# Design review: a nanobody against a Clostridiaceae lamin tail domain

The starting design was a 123-residue nanobody (VHH) directed at a lamin tail domain from Clostridiaceae. As modelled, it had no well-defined way of sitting on the target, so none of its side chains could be assigned a partner. All structures here were computed rather than measured, as was every verdict on whether an edit strengthened, weakened or maintained binding.

Target sequence: METATSNTGIVISDIDKVGEIVTIKNTSGVDVNLEGWTLVSVTGDQRYTFGDFVIKAGASITIASGKSEGDIKWCAANIWNNSGDDFGVLMDDKGSVFSSFED

Starting nanobody: QVQLQESGGGLVQAGGSLRLSCTASGRTFSIRAMGWFRQAPGKEREFVATVFLRSGFTDYADSVKGRFTISRDNAKNTVYLQMNSLKPEDTAVYYCAAKTAKRQTGRNDMDYWGQGTQVTVSS

The two are predicted to dock like this:
């Protein structure tokens, strides 16, 4: 299953603020292990650090918070559904920004 | 729709400092992030730094962390790059860039580019 690791082409394709779902897509053409990568909700400085999780080439995965369910559950608290603007950042394991999504 | 004007380039000795400025005009209300890239002769253009204008969130290339600081003045539609402890390897044309689209797919995904300003660091 896991055959290669690449740090390119992983992007935040959507943030559903009301539904508390972030969608991440692997556009790189190779499977990527996200261990150590971080999804950040900048407004509240709330961070999710991925464990050993492979996103397959071409796949999209969902990260859920609040009452939502997805491929990965972040937490039971709302992260995105608030009155302020939200800004999502996906960082690799070295803290470099690989993608951002700003409402 | 957006125009970017760099200034502040020049010749500086190694170890010295220089401050670049970039002012945006046109539809500036649509700009979400501004940043700096550089291109040395015979090399690909490379990312230097970005600041996201609403949040202040910053991103730096590893090669400049601790030496360069990006900052913003939203009232003037201007970003600055303070470059300290300059090295000959920092010699390049420095380009300002701006992002207007909601999604950024990587550090290099910018929508508007300036004309560039030369920075030369002598030994």
């Amino acid at each position: 299953m896991e055959t290669a690791t690449s740090n390119t082409g992983i992007v935040i394709s959507d943030i559903d603020k009301v539904g508390e779902i972030v969608t991440i897509k692997n556009t790189s053409g190779v499977d990527v292990n996200l261990e150590g990568w971080t999804l950040v909700s900048v407004t509240g400085d709330q961070r999710y650090t991925f464990g050993d999780f492979v996103i397959k080439a071409g796949a999209s995965i969902t990260i859920a918070s609040g009452k939502s369910e997805g491929d990965i559950k972040w937490c039971a608290a709302n992260i995105w559904n608030n009155s302020g603007d939200d800004f999502g950042v996906l960082m690799d394991d070295k803290g470099s920004v690989f993608s951002s999504f700003e409402d | 729709q957006v125009q970017l004007q760099e200034s502040g380039g020049g010749l500086v000795q190694a170890g010295g400092s220089l401050r670049l400025s970039c002012t945006a005009s046109g539809r500036t209300f649509s700009i979400r992030a501004m940043g700096w890239f550089r291109q040395a002769p015979g090399k690909e253009r490379e990312f230097v730094a970005t600041v996201f204008l609403r949040s202040g969130f910053t991103d730096y290339a590893d090669s400049v962390k601790g030496r360069f600081t990006i900052s913003r003045d939203n009232a003037k539609n201007t970003v600055y790059l303070q470059m300290n402890s300059l090295k000959p390897e920092d010699t390049a044309v420095y380009y300002c860039a701006a992002k207007t689209a909601k999604r950024q797919t990587g550090r290099n995904d910018m929508d508007y580019w300036g004309q560039g300003t030369q920075v030369t660091v002598s030994s």

Residues are numbered sequentially along each chain, not by an antibody scheme. Each step applied one or more edits to the parent, the best design up to that point, and was compared with it.

## Charged and aromatic side chains of the CDRs

Step 1 combined F57E and D59S in CDR2 with K102R in CDR3, and was predicted to be deleterious. The edits put a carboxylate in place of an aromatic ring, removed another carboxylate two residues along, and exchanged one positive side chain for another. Neither parent nor variant had a reliable pose, so no contact explained the loss, and the starting design remained the parent.

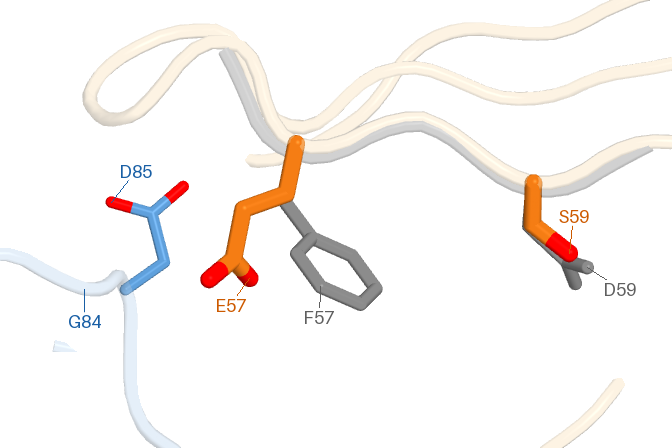
F57E and D59S are shown near target Gly84 and Asp85, with the old binder laid onto the new pose, old side chains in gray, new ones in orange and target residues in blue. These views use one predicted model apiece and draw its polar contacts as dashes; the description keeps to bonds found in a majority of the models.

Step 2 made the CDR2 edit F57I alone, and predicted binding was weaker. Isoleucine kept the position hydrophobic but replaced a flat ring with a smaller, branched group. The binder's placement stayed uncertain, and the edit was not kept.

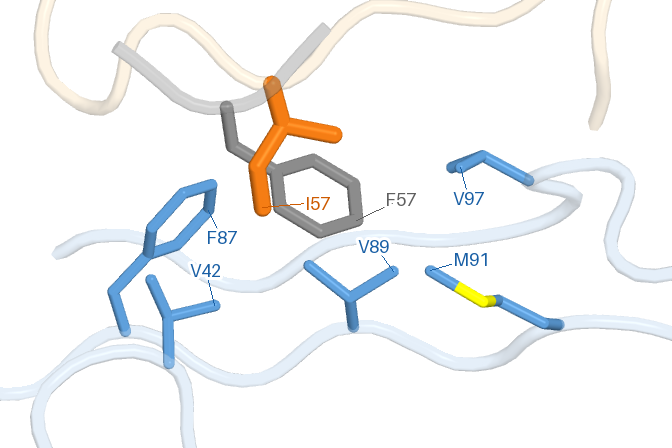
F57I is shown with target Val42, Phe87, Val89, Met91 and Val97.

In step 3, R107L in CDR3 was predicted to be deleterious. Leucine removed both the charge and the side-chain hydrogen-bond donors of arginine. Without a dependable pose, there was no telling whether either had been in use.

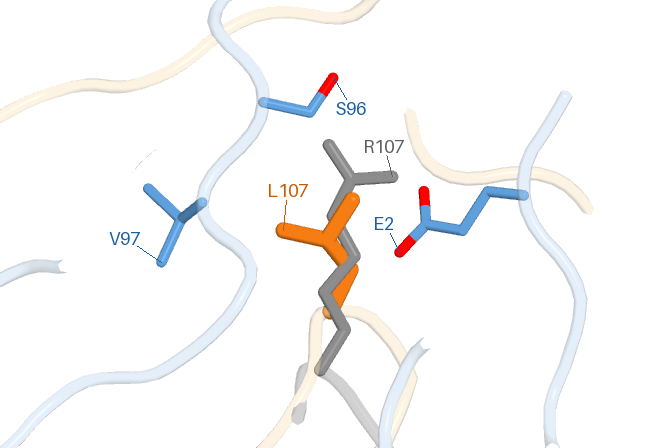
R107L is shown with target Glu2, Ser96 and Val97.

Step 4 introduced F52Y in CDR2 and weakened predicted binding. The edit added only a hydroxyl to the ring. Such a group can be costly to bury without a hydrogen-bond partner, but the complex was too poorly defined to show whether that happened.

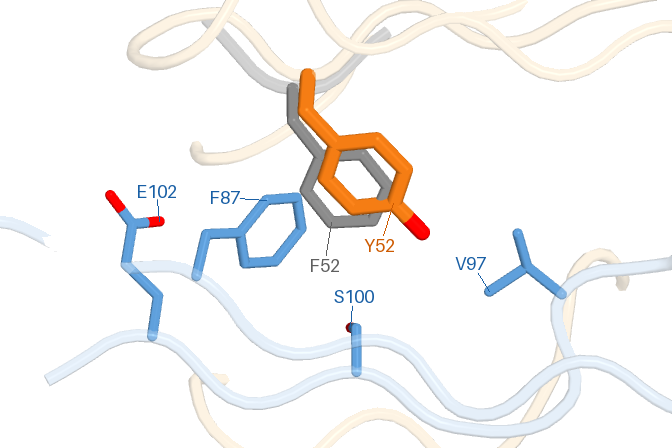
F52Y is shown with target Phe87, Val97, Ser100 and Glu102.

Step 5 joined F52Y to the CDR3 edits R103K and Q104F, a set that was predicted to be deleterious. Binder position 103 stayed positive, while position 104 went from a polar amide to an aromatic ring. No settled pose emerged, and since F52Y had been unfavorable alone, the result said little about either CDR3 edit.

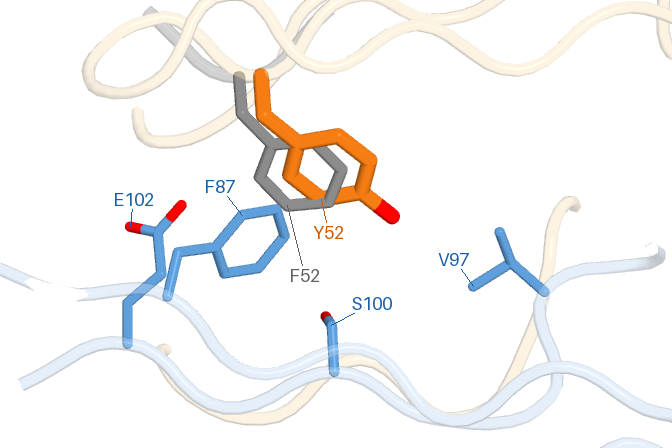
The F52Y edit of step 5 is shown among target Phe87, Val97, Ser100 and Glu102.

With K102Y, R103Y and R107I in step 6, predicted binding was weaker than the parent's. CDR3 exchanged three positive charges for two aromatic side chains and an aliphatic one. Losing that much charge may have reduced attraction to a target that is acidic overall, although no trustworthy contacts were available to support the idea.

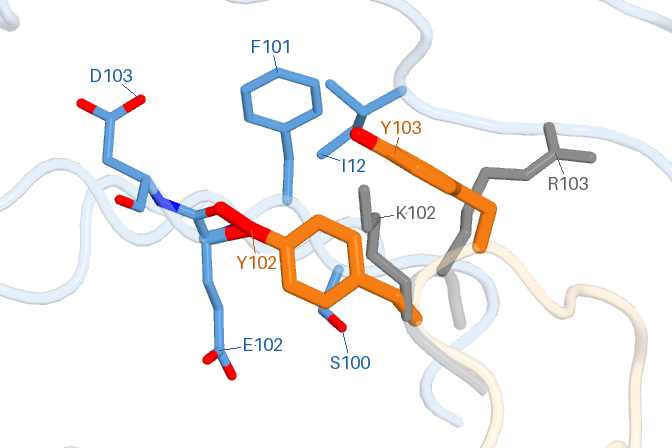
K102Y and R103Y are shown with target Ile12, Ser100, Phe101, Glu102 and Asp103, the old binder laid onto the new pose.

Step 7 made the CDR1 edit R32K, which was predicted to be deleterious. Lysine preserved the charge, so the difference may have lain in arginine's longer reach or its ability to donate hydrogen bonds across a broad, flat group. The pose remained unresolved.

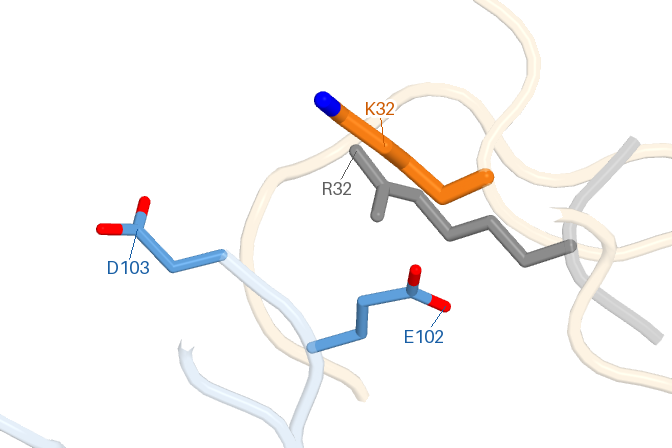
R32K is shown with target Glu102 and Asp103.

Step 8 tried R107M in CDR3, and predicted binding weakened. Methionine is long and flexible like arginine, but uncharged. Together with the leucine result, this suggested that binder position 107 was better served by a polar or charged tip, though the binder still could not be placed with confidence.

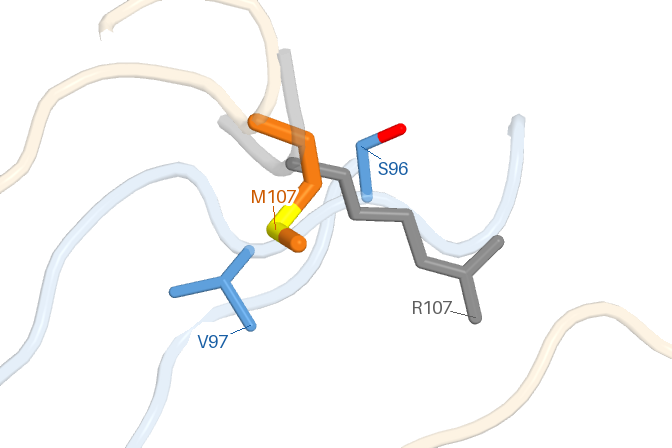
R107M is shown with target Ser96 and Val97, the old binder laid onto the new pose.

In step 9, the CDR2 edit R54M was predicted to be deleterious. It made the same exchange of a guanidinium group for a neutral thioether in a different loop. The lost charge was a plausible cause, but no partner for it could be identified in this parent.

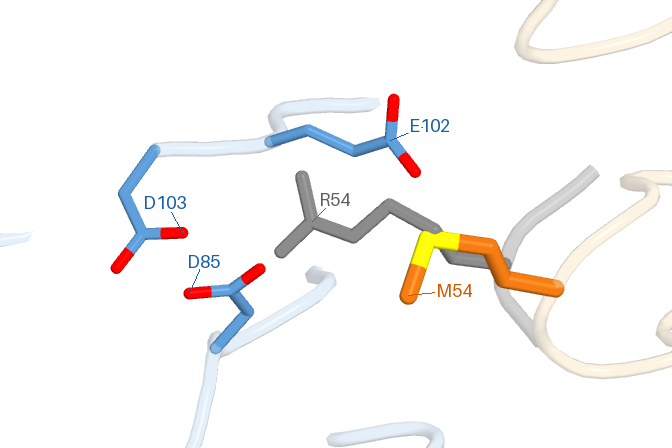
R54M is shown with target Asp85, Glu102 and Asp103.

Step 10 combined R54H in CDR2 with Q104L and R107L in CDR3, giving weaker predicted binding. Two arginines were removed and an amide became a hydrocarbon, with the pose still undefined. R107L had been unfavorable alone, so the other edits could not be judged separately. The starting design was still the parent.

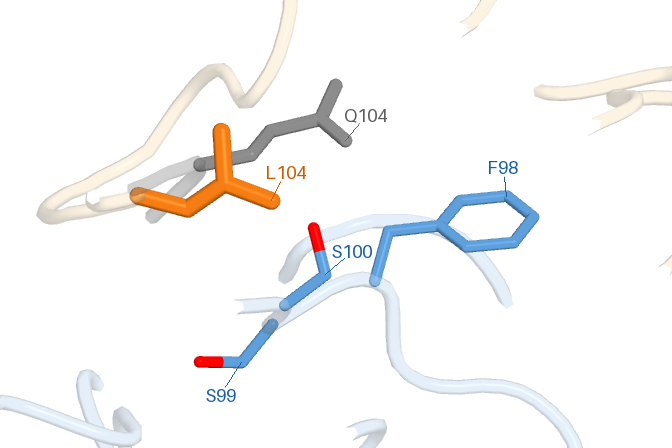
Q104L is shown with target Phe98, Ser99 and Ser100.

## CDR3 and the target's C-terminal strand

Step 11 made the single CDR3 edit Q104M, which was predicted to be beneficial, and the variant became the parent. The nanobody now took a defined position against the target strand running from Phe98 to Glu102. The backbone of binder Met104 hydrogen-bonded to target Ser99 and paired with the backbone of target Ser100.

Because these were main-chain bonds, which glutamine could in principle also make, they did not explain the preference for methionine. Its flexible, nonpolar side chain may have favored a loop shape that presented the backbone to the strand.

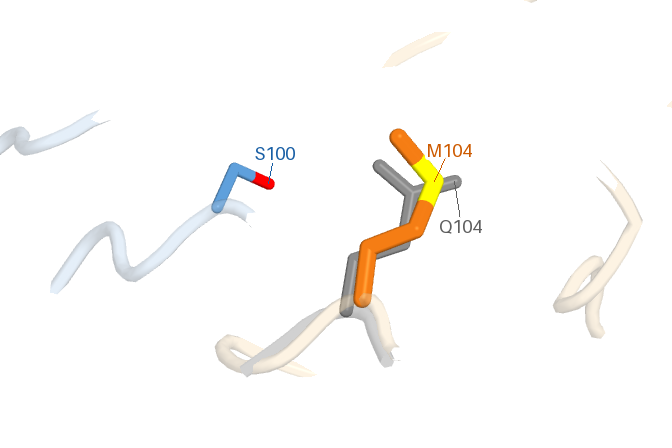
Q104M is shown with target Ser100.

Step 12 applied T105S to the next residue of CDR3, and predicted binding was weaker. In the parent, binder Thr105 rested against Val11 in a target strand, whereas the serine variant had no reliable placement. Serine retains the hydroxyl but lacks the methyl group, which suggested that this small nonpolar contact mattered. Threonine was kept.

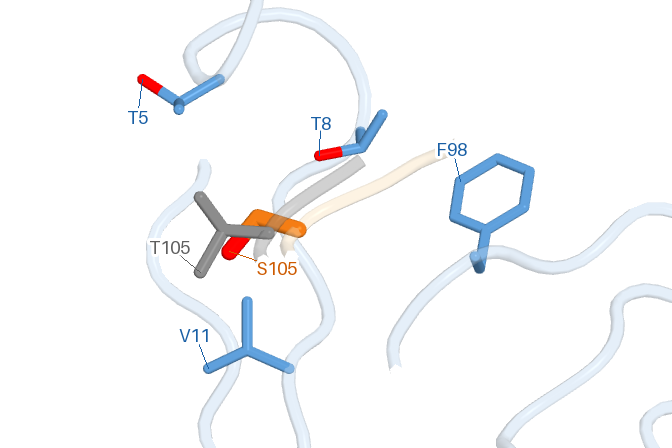
T105S is shown with target Thr5, Thr8, Val11 and Phe98.

Step 13 brought together R54T and D59V in CDR2 and R103L in CDR3, and was predicted to be deleterious. In the parent, binder Arg54 only grazed target Asp85, Glu102 and Asp103, and binder Asp59 lay against target Val97. Binder Arg103 hydrogen-bonded to the backbone of target Ser13 and leaned on target Phe101. With all three charged side chains replaced, the defined pose was lost. No single edit could be blamed, and none was carried forward.

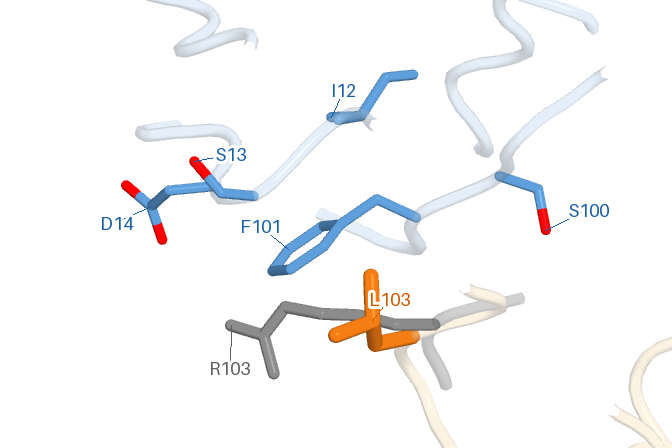
R103L is shown with target Ile12, Ser13, Asp14, Ser100 and Phe101.

In step 14, N108Y in CDR3 was predicted to be neutral. Neither the asparagine nor the larger tyrosine made a persistent contact with the target, which was consistent with the added ring bringing no gain. The parent retained Asn108.

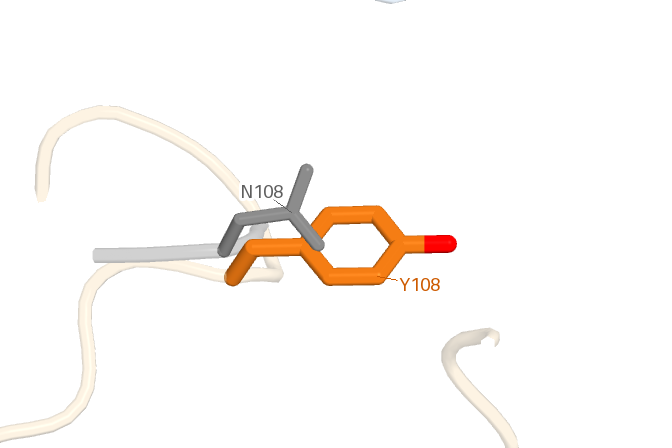
N108Y is shown with no target residue close enough to be drawn.

Step 15 made the CDR3 edit R103I alone, and predicted binding was far stronger. Binder Ile103 gave up arginine's hydrogen bond to the backbone of target Ser13 and instead packed against both Ser13 and Phe101. Elsewhere, binder Arg32 and Lys102 each came into contact with target Glu102. This variant became the parent.

A compact, nonpolar side chain probably fitted beside the Phe101 ring better than a long, charged one, and isoleucine's beta branch may also have favored an extended backbone next to binder Met104. Lysine, tyrosine and leucine had been tried here only alongside other edits, so those steps did not establish whether isoleucine alone would serve.

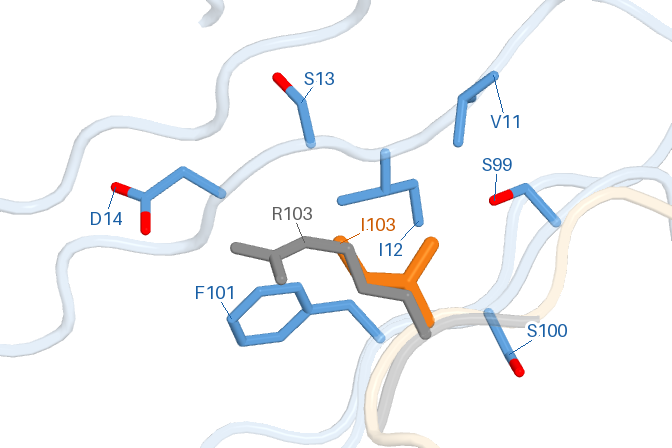
R103I is shown with target Val11 to Asp14 and Ser99 to Phe101.

## CDR2 and the target surface around Phe87

Step 16 introduced R54L in CDR2 and was predicted to be strongly deleterious. In this parent, binder Arg54 formed a salt bridge with target Glu102. Leucine could not replace that charge pair, and the variant no longer had a dependable pose. A need for positive charge here would also fit the earlier results with methionine, histidine and threonine, although the latter two came with other edits. Arg54 stayed.

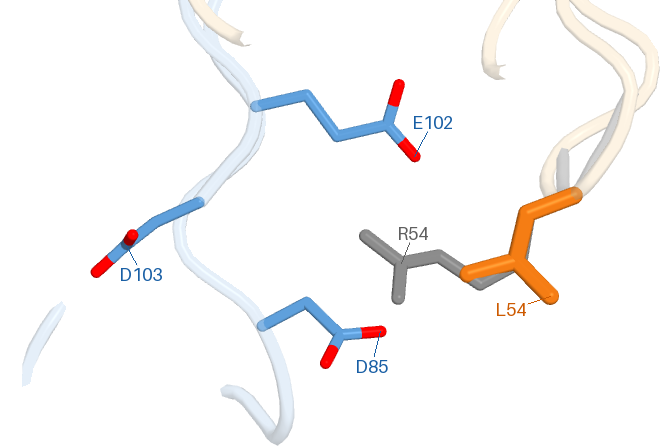
R54L is shown with target Asp85, Glu102 and Asp103.

Step 17 combined S55G and F57I in CDR2 with K99G in CDR3, and predicted binding was stronger. Binder Ser55 had packed against target Phe87, whereas Gly55 merely brushed target Val42. Binder Ile57 kept phenylalanine's contacts with target Val42 and Val89 and added Met91, a nonpolar group of residues well matched to an aliphatic side chain. Binder position 99 had no lasting target contact as either lysine or glycine.

The rest of the interface shifted too. Binder Arg32 gained a salt bridge with target Glu102, binder Phe52 reached target Val97, and binder Arg54 settled against target Phe87. Packing was lost between binder Lys102 and target Glu102, and between binder Arg107 and target Ser96.

The glycines may have given the loops room to reseat, but no edit could be credited individually. F57I had been unfavorable alone in the starting design, so it either depended on its surroundings or was carried by its companions. All three edits passed into the parent.

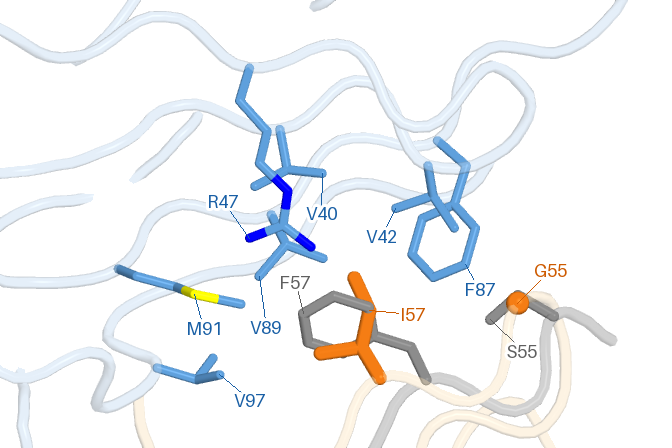
F57I and S55G are shown with target Val40, Val42, Arg47, Phe87, Val89, Met91 and Val97.

## The rim of CDR3

Step 18 applied N108Y to this parent, and the edit was predicted to be deleterious. Binder Asn108 had made only glancing contact with target Ser6, and Tyr108 found no steady partner. So slight a change in contacts did not readily explain why an edit that was neutral in step 14 now carried a cost. Asparagine was retained.

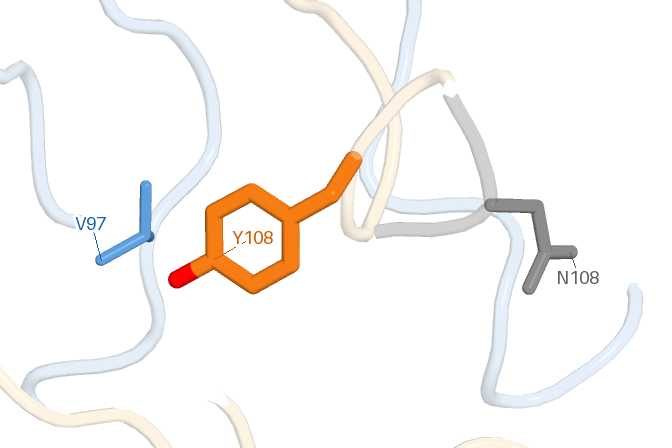
N108Y is shown with target Val97, the old binder laid onto the new pose.

## The interface as a whole

The best design was the one from step 17, carrying S55G, F57I, K99G, R103I and Q104M. Its predicted binding was far stronger than that of the starting design, and its interface was modelled with confidence.

Final nanobody: QVQLQESGGGLVQAGGSLRLSCTASGRTFSIRAMGWFRQAPGKEREFVATVFLRGGITDYADSVKGRFTISRDNAKNTVYLQMNSLKPEDTAVYYCAAGTAKIMTGRNDMDYWGQGTQVTVSS

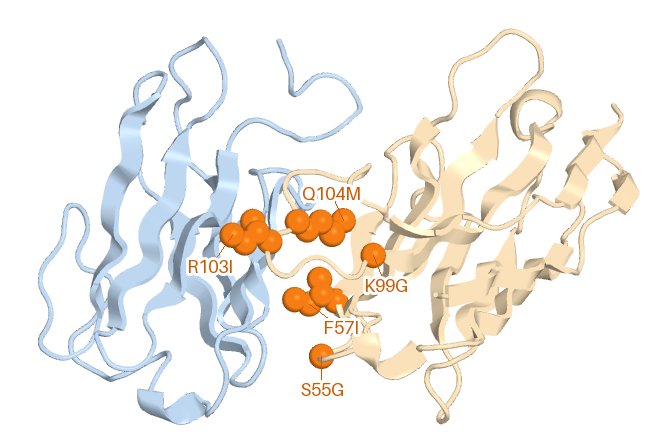
The whole final complex is shown with the target in pale blue, the binder in pale orange and the side chains that differ from the start as orange spheres.

## What the target wants from a binder

The predictions favored a CDR3 that paired with the target's C-terminal strand, with main-chain hydrogen bonds from binder Lys102 to target Glu102 and from binder Met104 to target Ser100. Methionine was preferred to glutamine at position 104. On either side, they favored beta-branched side chains: binder Ile103 against target Ser13 and Phe101, and binder Thr105 against target Val11.

Over the target's nonpolar surface, the favored CDR2 was hydrophobic. Binder Phe52 covered target Phe87, Val97 and Ser100, while binder Ile57, accompanied by Gly55 and Gly99, covered target Val42, Val89 and Met91.

The target's acidic residues were best met by long, positive side chains. Binder Arg32 formed a salt bridge with target Glu102, and binder Lys102 formed one with target Asp103. Binder Arg54 bridged target Asp85 and Glu102 and also hydrogen-bonded to target Thr43. Further hydrogen bonds ran from binder Asp59 and framework Lys65 to the backbones of target Val97 and Lys94, respectively, and from binder Arg107 to target Ser96 and the Ser6 backbone.

On the binder, the predictions argued most strongly against removing the charge of Arg54. They also disfavored trimming Thr105 to serine and offered no reward for tyrosine at position 108. Lysine at 32, tyrosine at 52 and hydrophobic residues at 107 were disfavored as well, although they were tried only before the binder had a defined pose.